# Side-chain changes in a minibinder against an MBG domain-containing protein

The binder covers a surface of β-strands and adjoining loops on an MBG domain-containing protein from Gammaproteobacteria. This surface mixes aliphatic, amide and acidic side chains, and the 80-residue binder lays two helices across it. All structures and binding outcomes described here come from computation, not from measurement.

Target sequence: VSGNYDLAYQGNNLTITKALLNVIADGKTKVYGDADPSLIYQVSGLKNGDSAGSILTGGLNRDAGENVGVYGINQGVLVLTSGNYDLAYQGNDLTITKALLNVFA

Starting binder: NNEDDGDLTPEQKEENAINEKFVKIFRQQLQKAKTKAKMIKRLKDFEKIVAVNEKHGMTKKSQKLFAKLEKEMLKKIAAQ

Predicted complex (target, then binder):
């Protein structure tokens, strides 16, 4: 050790930023009067061997209504349980179509 | 900021494919939106996706896809 030198240290920090998780709802269709189909989504962007089930909880919901029409499928209570991701949610639609009615004269 | 599409990484190609799918779904939803309120809801949903993607960086192609869609949505809302 020499008394003729001062030691200067300048370290760099490692910053770990969140990954982007993409969630895309499937489009669904039902006939007026039928029960709703399951609301399903697809996931892209999982890292480090994570599964969707390990980092997401809750589920999708949809706009209210049972008449023929188009209803948004919303993120609902689907949320991340991991601080390692940001979530991009792309919804889709549930379409309710007319039922067949037989009429006899 | 700019990149040559021919030099994209596999991750960037996957980003482009996902964002093409996002834009396709948004256009379908916009076509089905029958009220100004629903169109504005679609625009707000789109802006959330843009904000998250901008935080993570976007390929040049993804930027163009989102910018074009935003212009389409604003035009449709203004025409109501």
């Amino acid at each position: 050790v020499s008394g003729n030198y001062d030691l200067a240290y300048q370290g760099n920090n490692l910053t770990i930023t969140k990954a982007l998780l993409n969630v895309i709802a499937d489009g669904k269709t039902k006939v007026y009067g039928d029960a709703d189909p399951s609301l399903i989504y697809q996931v892209s962007g999982l890292k480090n061997g994570d599964s969707a089930g390990s980092i997401l909880t809750g589920g999708l919901n949809r706009d209210a209504g049972e008449n023929v029409g188009v209803y948004g499928i919303n993120q609902g209570v689907l949320v991340l349980t991991s601080g390692n991701y940001d979530l991009a949610y792309q919804g889709n639609d549930l379409t309710i179509t007319k039922a067949l009615l037989n009429v006899f004269a | 900021n700019n990149e040559d599409d021919g030099d994209l990484t596999p991750e960037q190609k996957e980003e482009n494919a996902i964002n093409e799918k996002f834009v396709k779904i948004f256009r379908q939803q916009l076509q089905k939106a029958k009220t100004k309120a629903k169109m504005i809801k679609r625009l707000k949903d789109f802006e959330k996706i843009v904000a998250v993607n901008e935080k993570h960086g976007m390929t040049k192609k993804s930027q163009k896809l989102f910018a074009k869609l935003e212009k389409e949505m604003l035009k449709k809302i203004a025409a109501q």

Each trial makes one change to the template, meaning the best design so far.

## Trial 1: F26→Q

Binder F26, on helix 1, rests against target Q90. Replacing it with glutamine is predicted to impair binding severely. The variant cannot be placed reliably on the target, so its contacts offer no explanation.

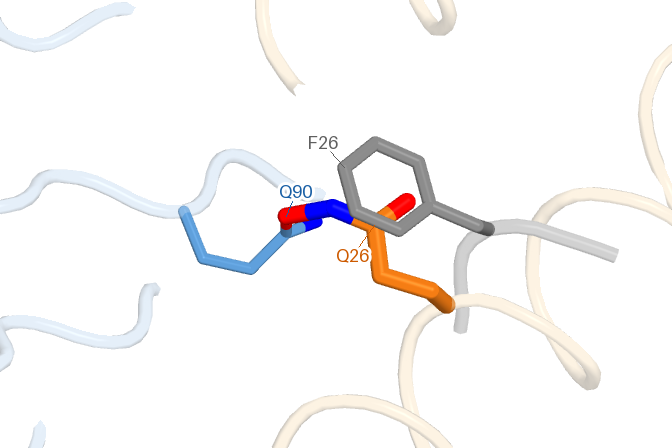
F26→Q beside target Q90, with the old side chain in gray, the new one in orange and the target in blue. In every panel, a dashed line is a polar contact in that particular model; only those that persist from model to model count as bonds in the text.

## Trial 2: K38→W

On helix 2, binder K38 only grazes target V70. Tryptophan leaves predicted binding about the same and is not kept. The ring brushes target D63, V70, G72 and D93. Binder K41 gains a salt bridge to target D63, perhaps offsetting losses that include the bridges from binder K32 and R42 to target D93.

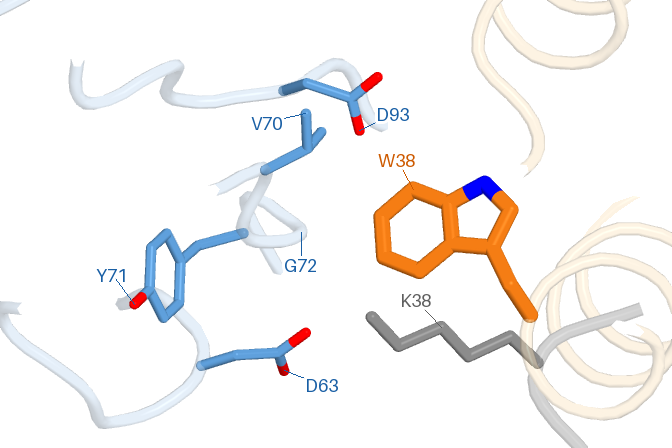
K38→W with target D63, V70, G72 and D93.

## Trial 3: Q29→R

Binder Q29, on helix 1, hydrogen-bonds to target Q90, D93 and the backbone of N92. With arginine, the predicted effect is strongly positive, and the variant becomes the template. R29 keeps the backbone bond, lies along target G91, N92 and D93, and forms a salt bridge with D93, while binder K32 loses its own. The long side chain and flat guanidinium group probably combine charge pairing with close packing.

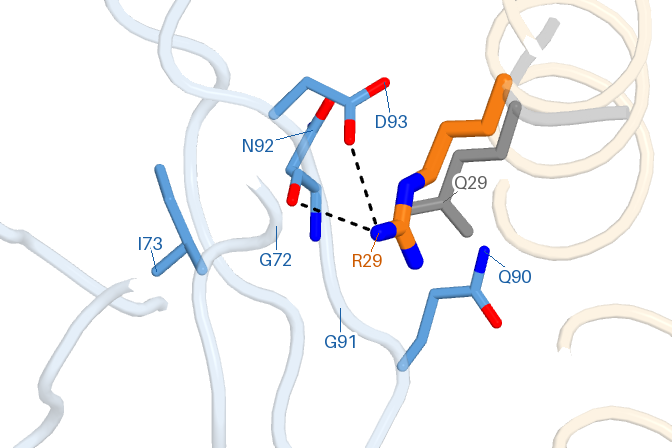
Q29→R with target Q90, G91, N92 and D93.

## Trial 4: E14→D

Binder E14, on helix 1, hydrogen-bonds to target S44. Shortening it to aspartate has a neutral predicted effect, and the template stands. D14 makes no lasting target contact, which suggests that the bond contributes little.

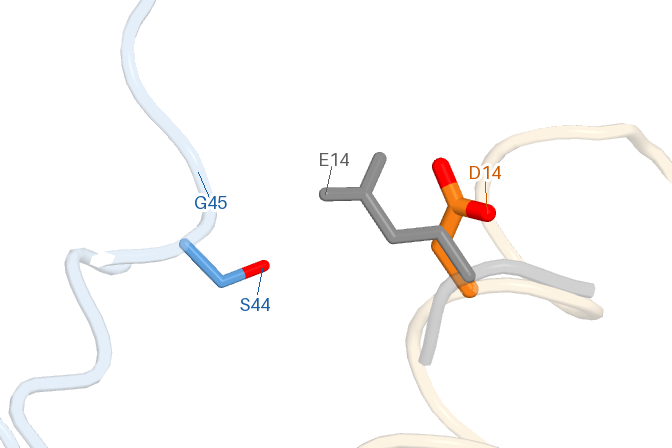
E14→D near target S44 and G45.

## Trial 5: R29→V

Valine replaces the binder arginine that runs along target G91 to D93. The predicted effect is strongly negative, and no dependable bound arrangement emerges. A short, uncharged side chain presumably cannot supply either the salt bridge or the backbone hydrogen bond.

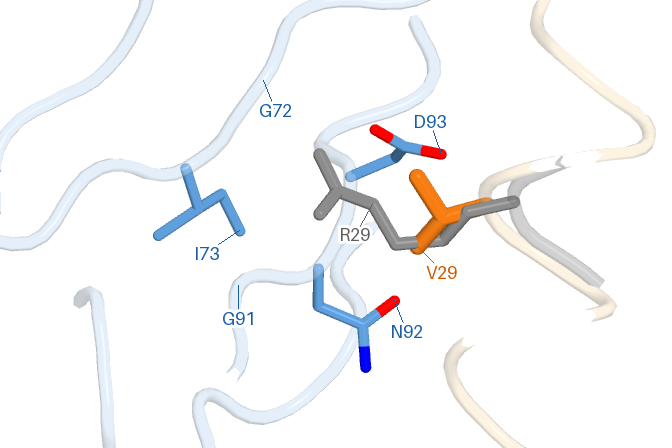
R29→V laid onto the template's pose, with target G91, N92 and D93.

## Trial 6: V52→F

Binder V52, on helix 2, lightly contacts target L20, D86, L87 and A88. Phenylalanine here is predicted to impair binding greatly. The ring presses against target D86, while binder F22 loses its packing with target N22 and I24, and binder I25 with target Q90. The extra bulk may lever helix 1 out of position.

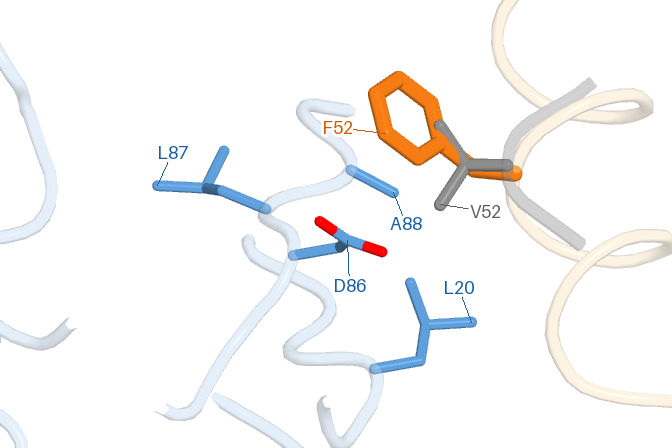
V52→F with target L20, D86, L87 and A88.

## Trial 7: I25→L

Binder I25, on helix 1, sits against target Q90. For its isomer leucine, the predicted effect is negative. L25 meets target N92 instead. Although binder R29 gains a bond to the backbone of target G91, binder I18 and K21 lose packing with target S44 and I24, respectively. The branching of this side chain seems to affect how the helix seats.

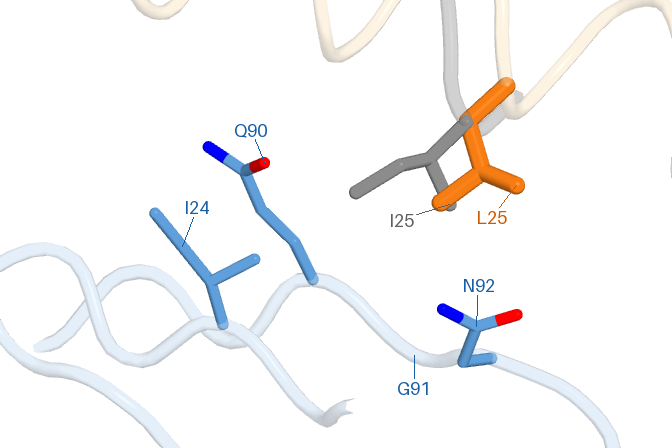
I25→L with target I24, Q90, G91 and N92.

## Trial 8: D45→N

Binder D45, on helix 2, has no persistent contact with the target. Its neutral counterpart, asparagine, is predicted to impair binding. N45 skims target Y89 and Q90, and binder F22 loses its packing with target N22 and I24. The aspartate may help position the helices indirectly, though the contacts do not show how.

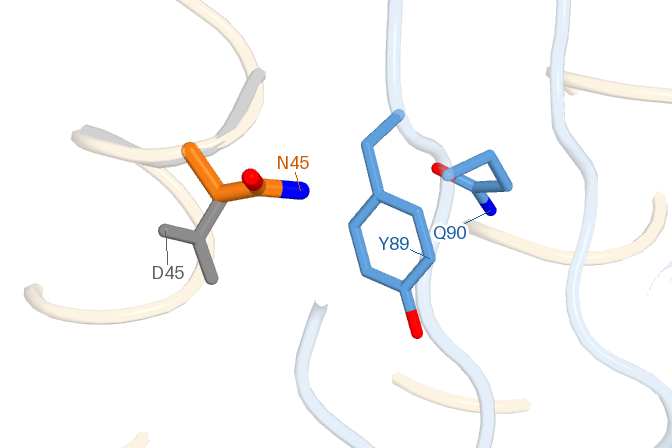
D45→N near target Y89 and Q90.

## Trial 9: R29→Y

Tyrosine takes the place of binder R29, which bonds to target D93 and the N92 backbone. A large negative effect is predicted, and the variant's placement is uncertain. Size alone appears insufficient here, as the rigid ring lacks arginine's charge and hydrogen-bonding geometry.

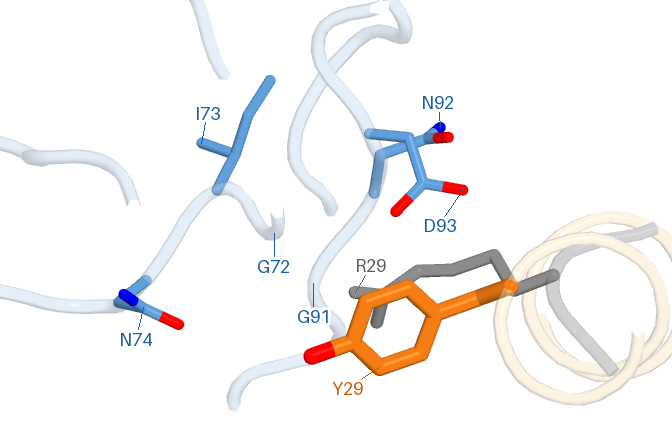
R29→Y with target G72, I73, N74, G91, N92 and D93.

## Trial 10: R42→H

From helix 2, binder R42 forms a salt bridge with target D93. Histidine makes little difference to predicted binding, so the template retains arginine. H42 holds no stable target contact. The bridge may be dispensable because binder R29 already pairs with the same aspartate.

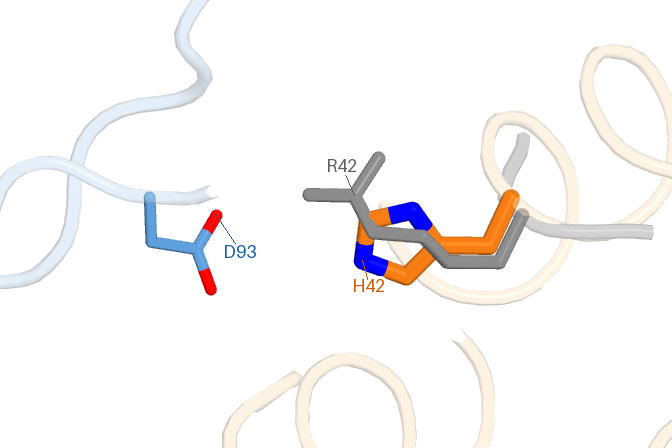
R42→H near target D93.

## Trial 11: E15→Q

Binder E15, on helix 1, does not consistently touch the target. Glutamine is predicted to improve binding and is carried forward. Q15 hydrogen-bonds to target N22. The likely advantage is that an amide keeps glutamate's reach, can both donate and accept hydrogen bonds, and is easier to withdraw from water.

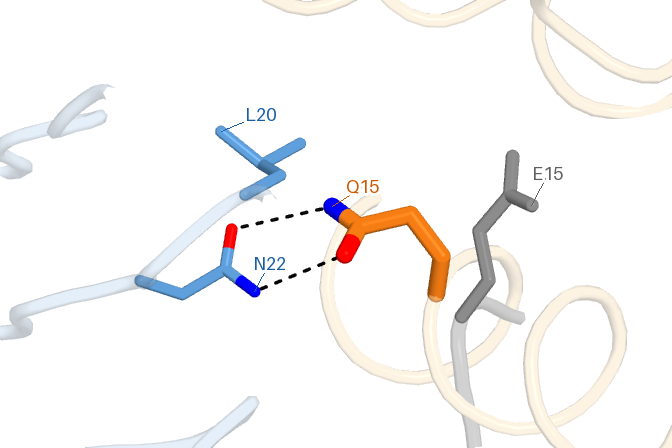
E15→Q with target L20 and N22.

## Trial 12: Q15→T

Binder Q15, now bonded to target N22, changes to threonine. The predicted effect is large and negative. T15 has no sustained target contact, binder K21 and F22 lose their packing with target I24, and F22 also loses target N22. Threonine is probably too short for the bond, and its β-branching may disturb the helix.

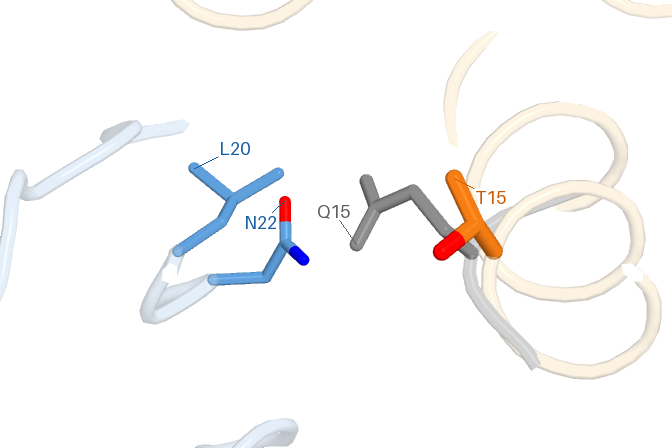
Q15→T with target L20 and N22.

## Trial 13: F26→S

Serine replaces binder F26, whose ring lies against target Q90. This change is predicted to improve binding and joins the template. S26 hydrogen-bonds to Q90, although binder V52 loses its packing with target L20. A compact hydroxyl may fit where the longer glutamine of trial 1 does not, but that trial uses an earlier template, so the comparison is imperfect.

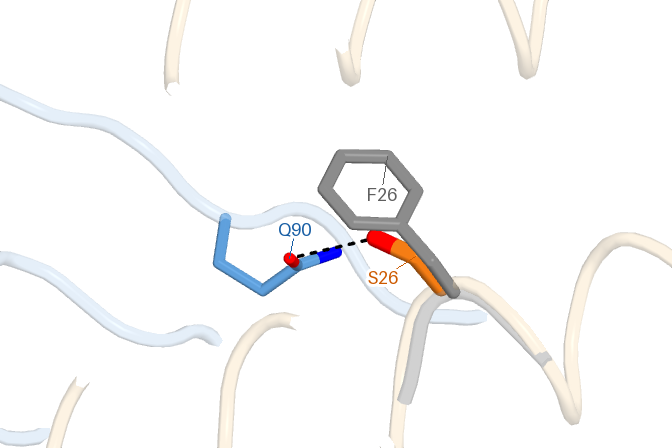
F26→S beside target Q90.

## Trial 14: R29→K

Binder R29, stretched along target G91 to D93, changes to lysine, which is also positively charged. The change is predicted to impair binding sharply. K29 retains the bond to the target N92 backbone and the salt bridge to D93, and binder K32 regains its bridge, but the packing along target G91 to D93 disappears. Arginine's shape therefore seems to matter in addition to its charge.

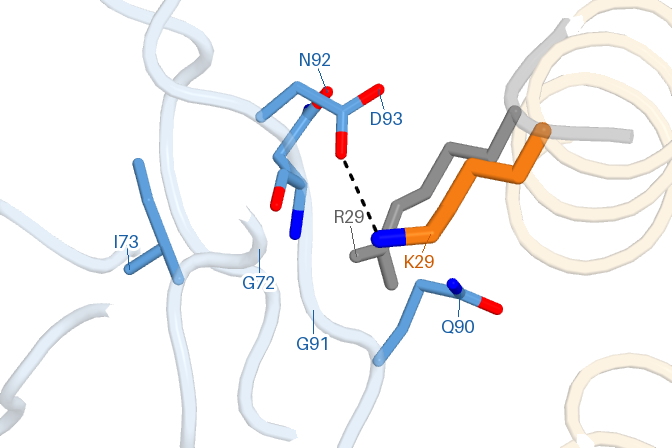
R29→K with target Q90, G91, N92 and D93.

## Trial 15: K38→Y

Binder K38, in glancing contact with target V70, changes to tyrosine. Here the predicted effect is negative, and lysine stays. Y38 hydrogen-bonds to target D93, binder R29 gains a bond to the target G91 backbone, and binder V52 again meets target L20. These added contacts do not explain the result.

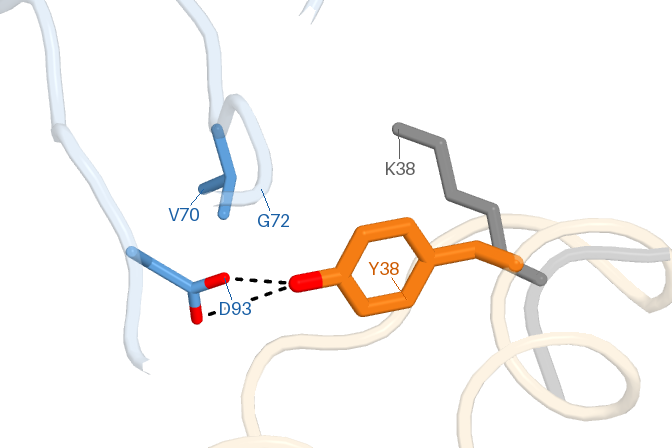
K38→Y with target V70, G72 and D93.

## Trial 16: H56→I

Binder H56, on helix 2, nestles against target K18, A19, L20 and D86 and hydrogen-bonds to D86. Predicted binding is essentially unchanged with isoleucine, which is not adopted. I56 touches only target K18 and L20, while binder V52 gains packing with target L20 and L87. The new nonpolar contact may compensate for the lost bond.

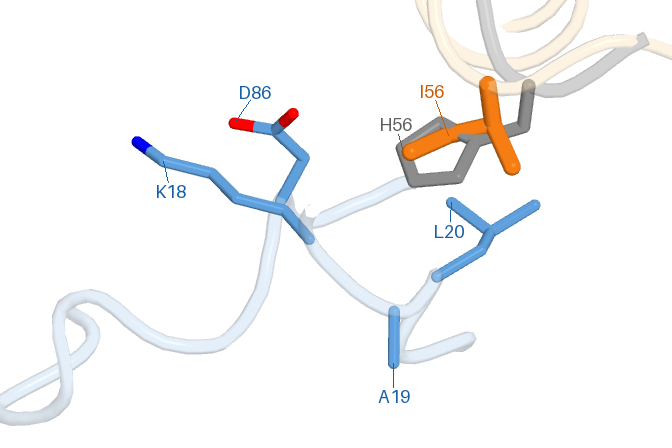
H56→I with target K18, A19, L20 and D86.

## The design with E15→Q, F26→S and Q29→R

The best design of the series is the variant from trial 13. Its predicted binding is far better than that of the starting binder, and its interface is modelled with confidence.

Final binder: NNEDDGDLTPEQKEQNAINEKFVKISRQRLQKAKTKAKMIKRLKDFEKIVAVNEKHGMTKKSQKLFAKLEKEMLKKIAAQ

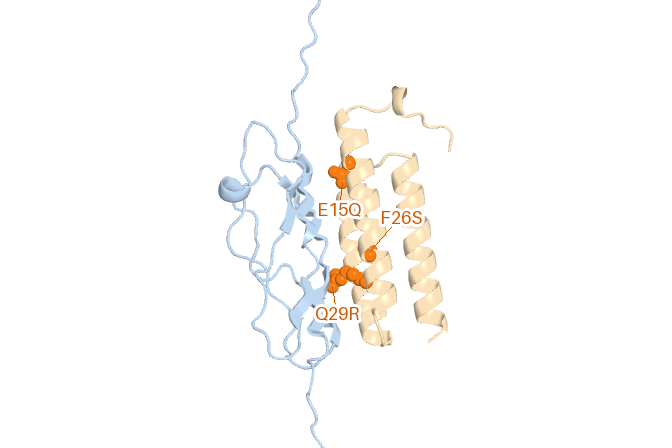
The whole complex, with the target in pale blue, the binder in pale orange and the side chains from E15→Q, F26→S and Q29→R as orange spheres.

## What the predictions favor on this target

The clearest preference is for arginine at binder position 29, where it packs along target G91 to D93, bonds to the N92 backbone and pairs with D93. The predictions also favor neutral polar side chains of suitable length opposite the target's amides: glutamine at 15 for N22 and serine at 26 for Q90.

Between these positions, binder I18, K21, F22 and I25 pack over target N22, I24, S44 and Q90, and several poorer variants lose part of this layer. On helix 2, binder I49 covers target Y89 and Q90, while binder K55 and H56 engage target D86. The polar contacts at binder positions 14, 42 and 56 each appear dispensable.

The predictions disfavor valine, tyrosine or even lysine at binder position 29, threonine at 15, glutamine at 26 and a bulky phenylalanine at 52. Leucine at 25, tyrosine at 38 and asparagine at 45 carry smaller but clear predicted costs.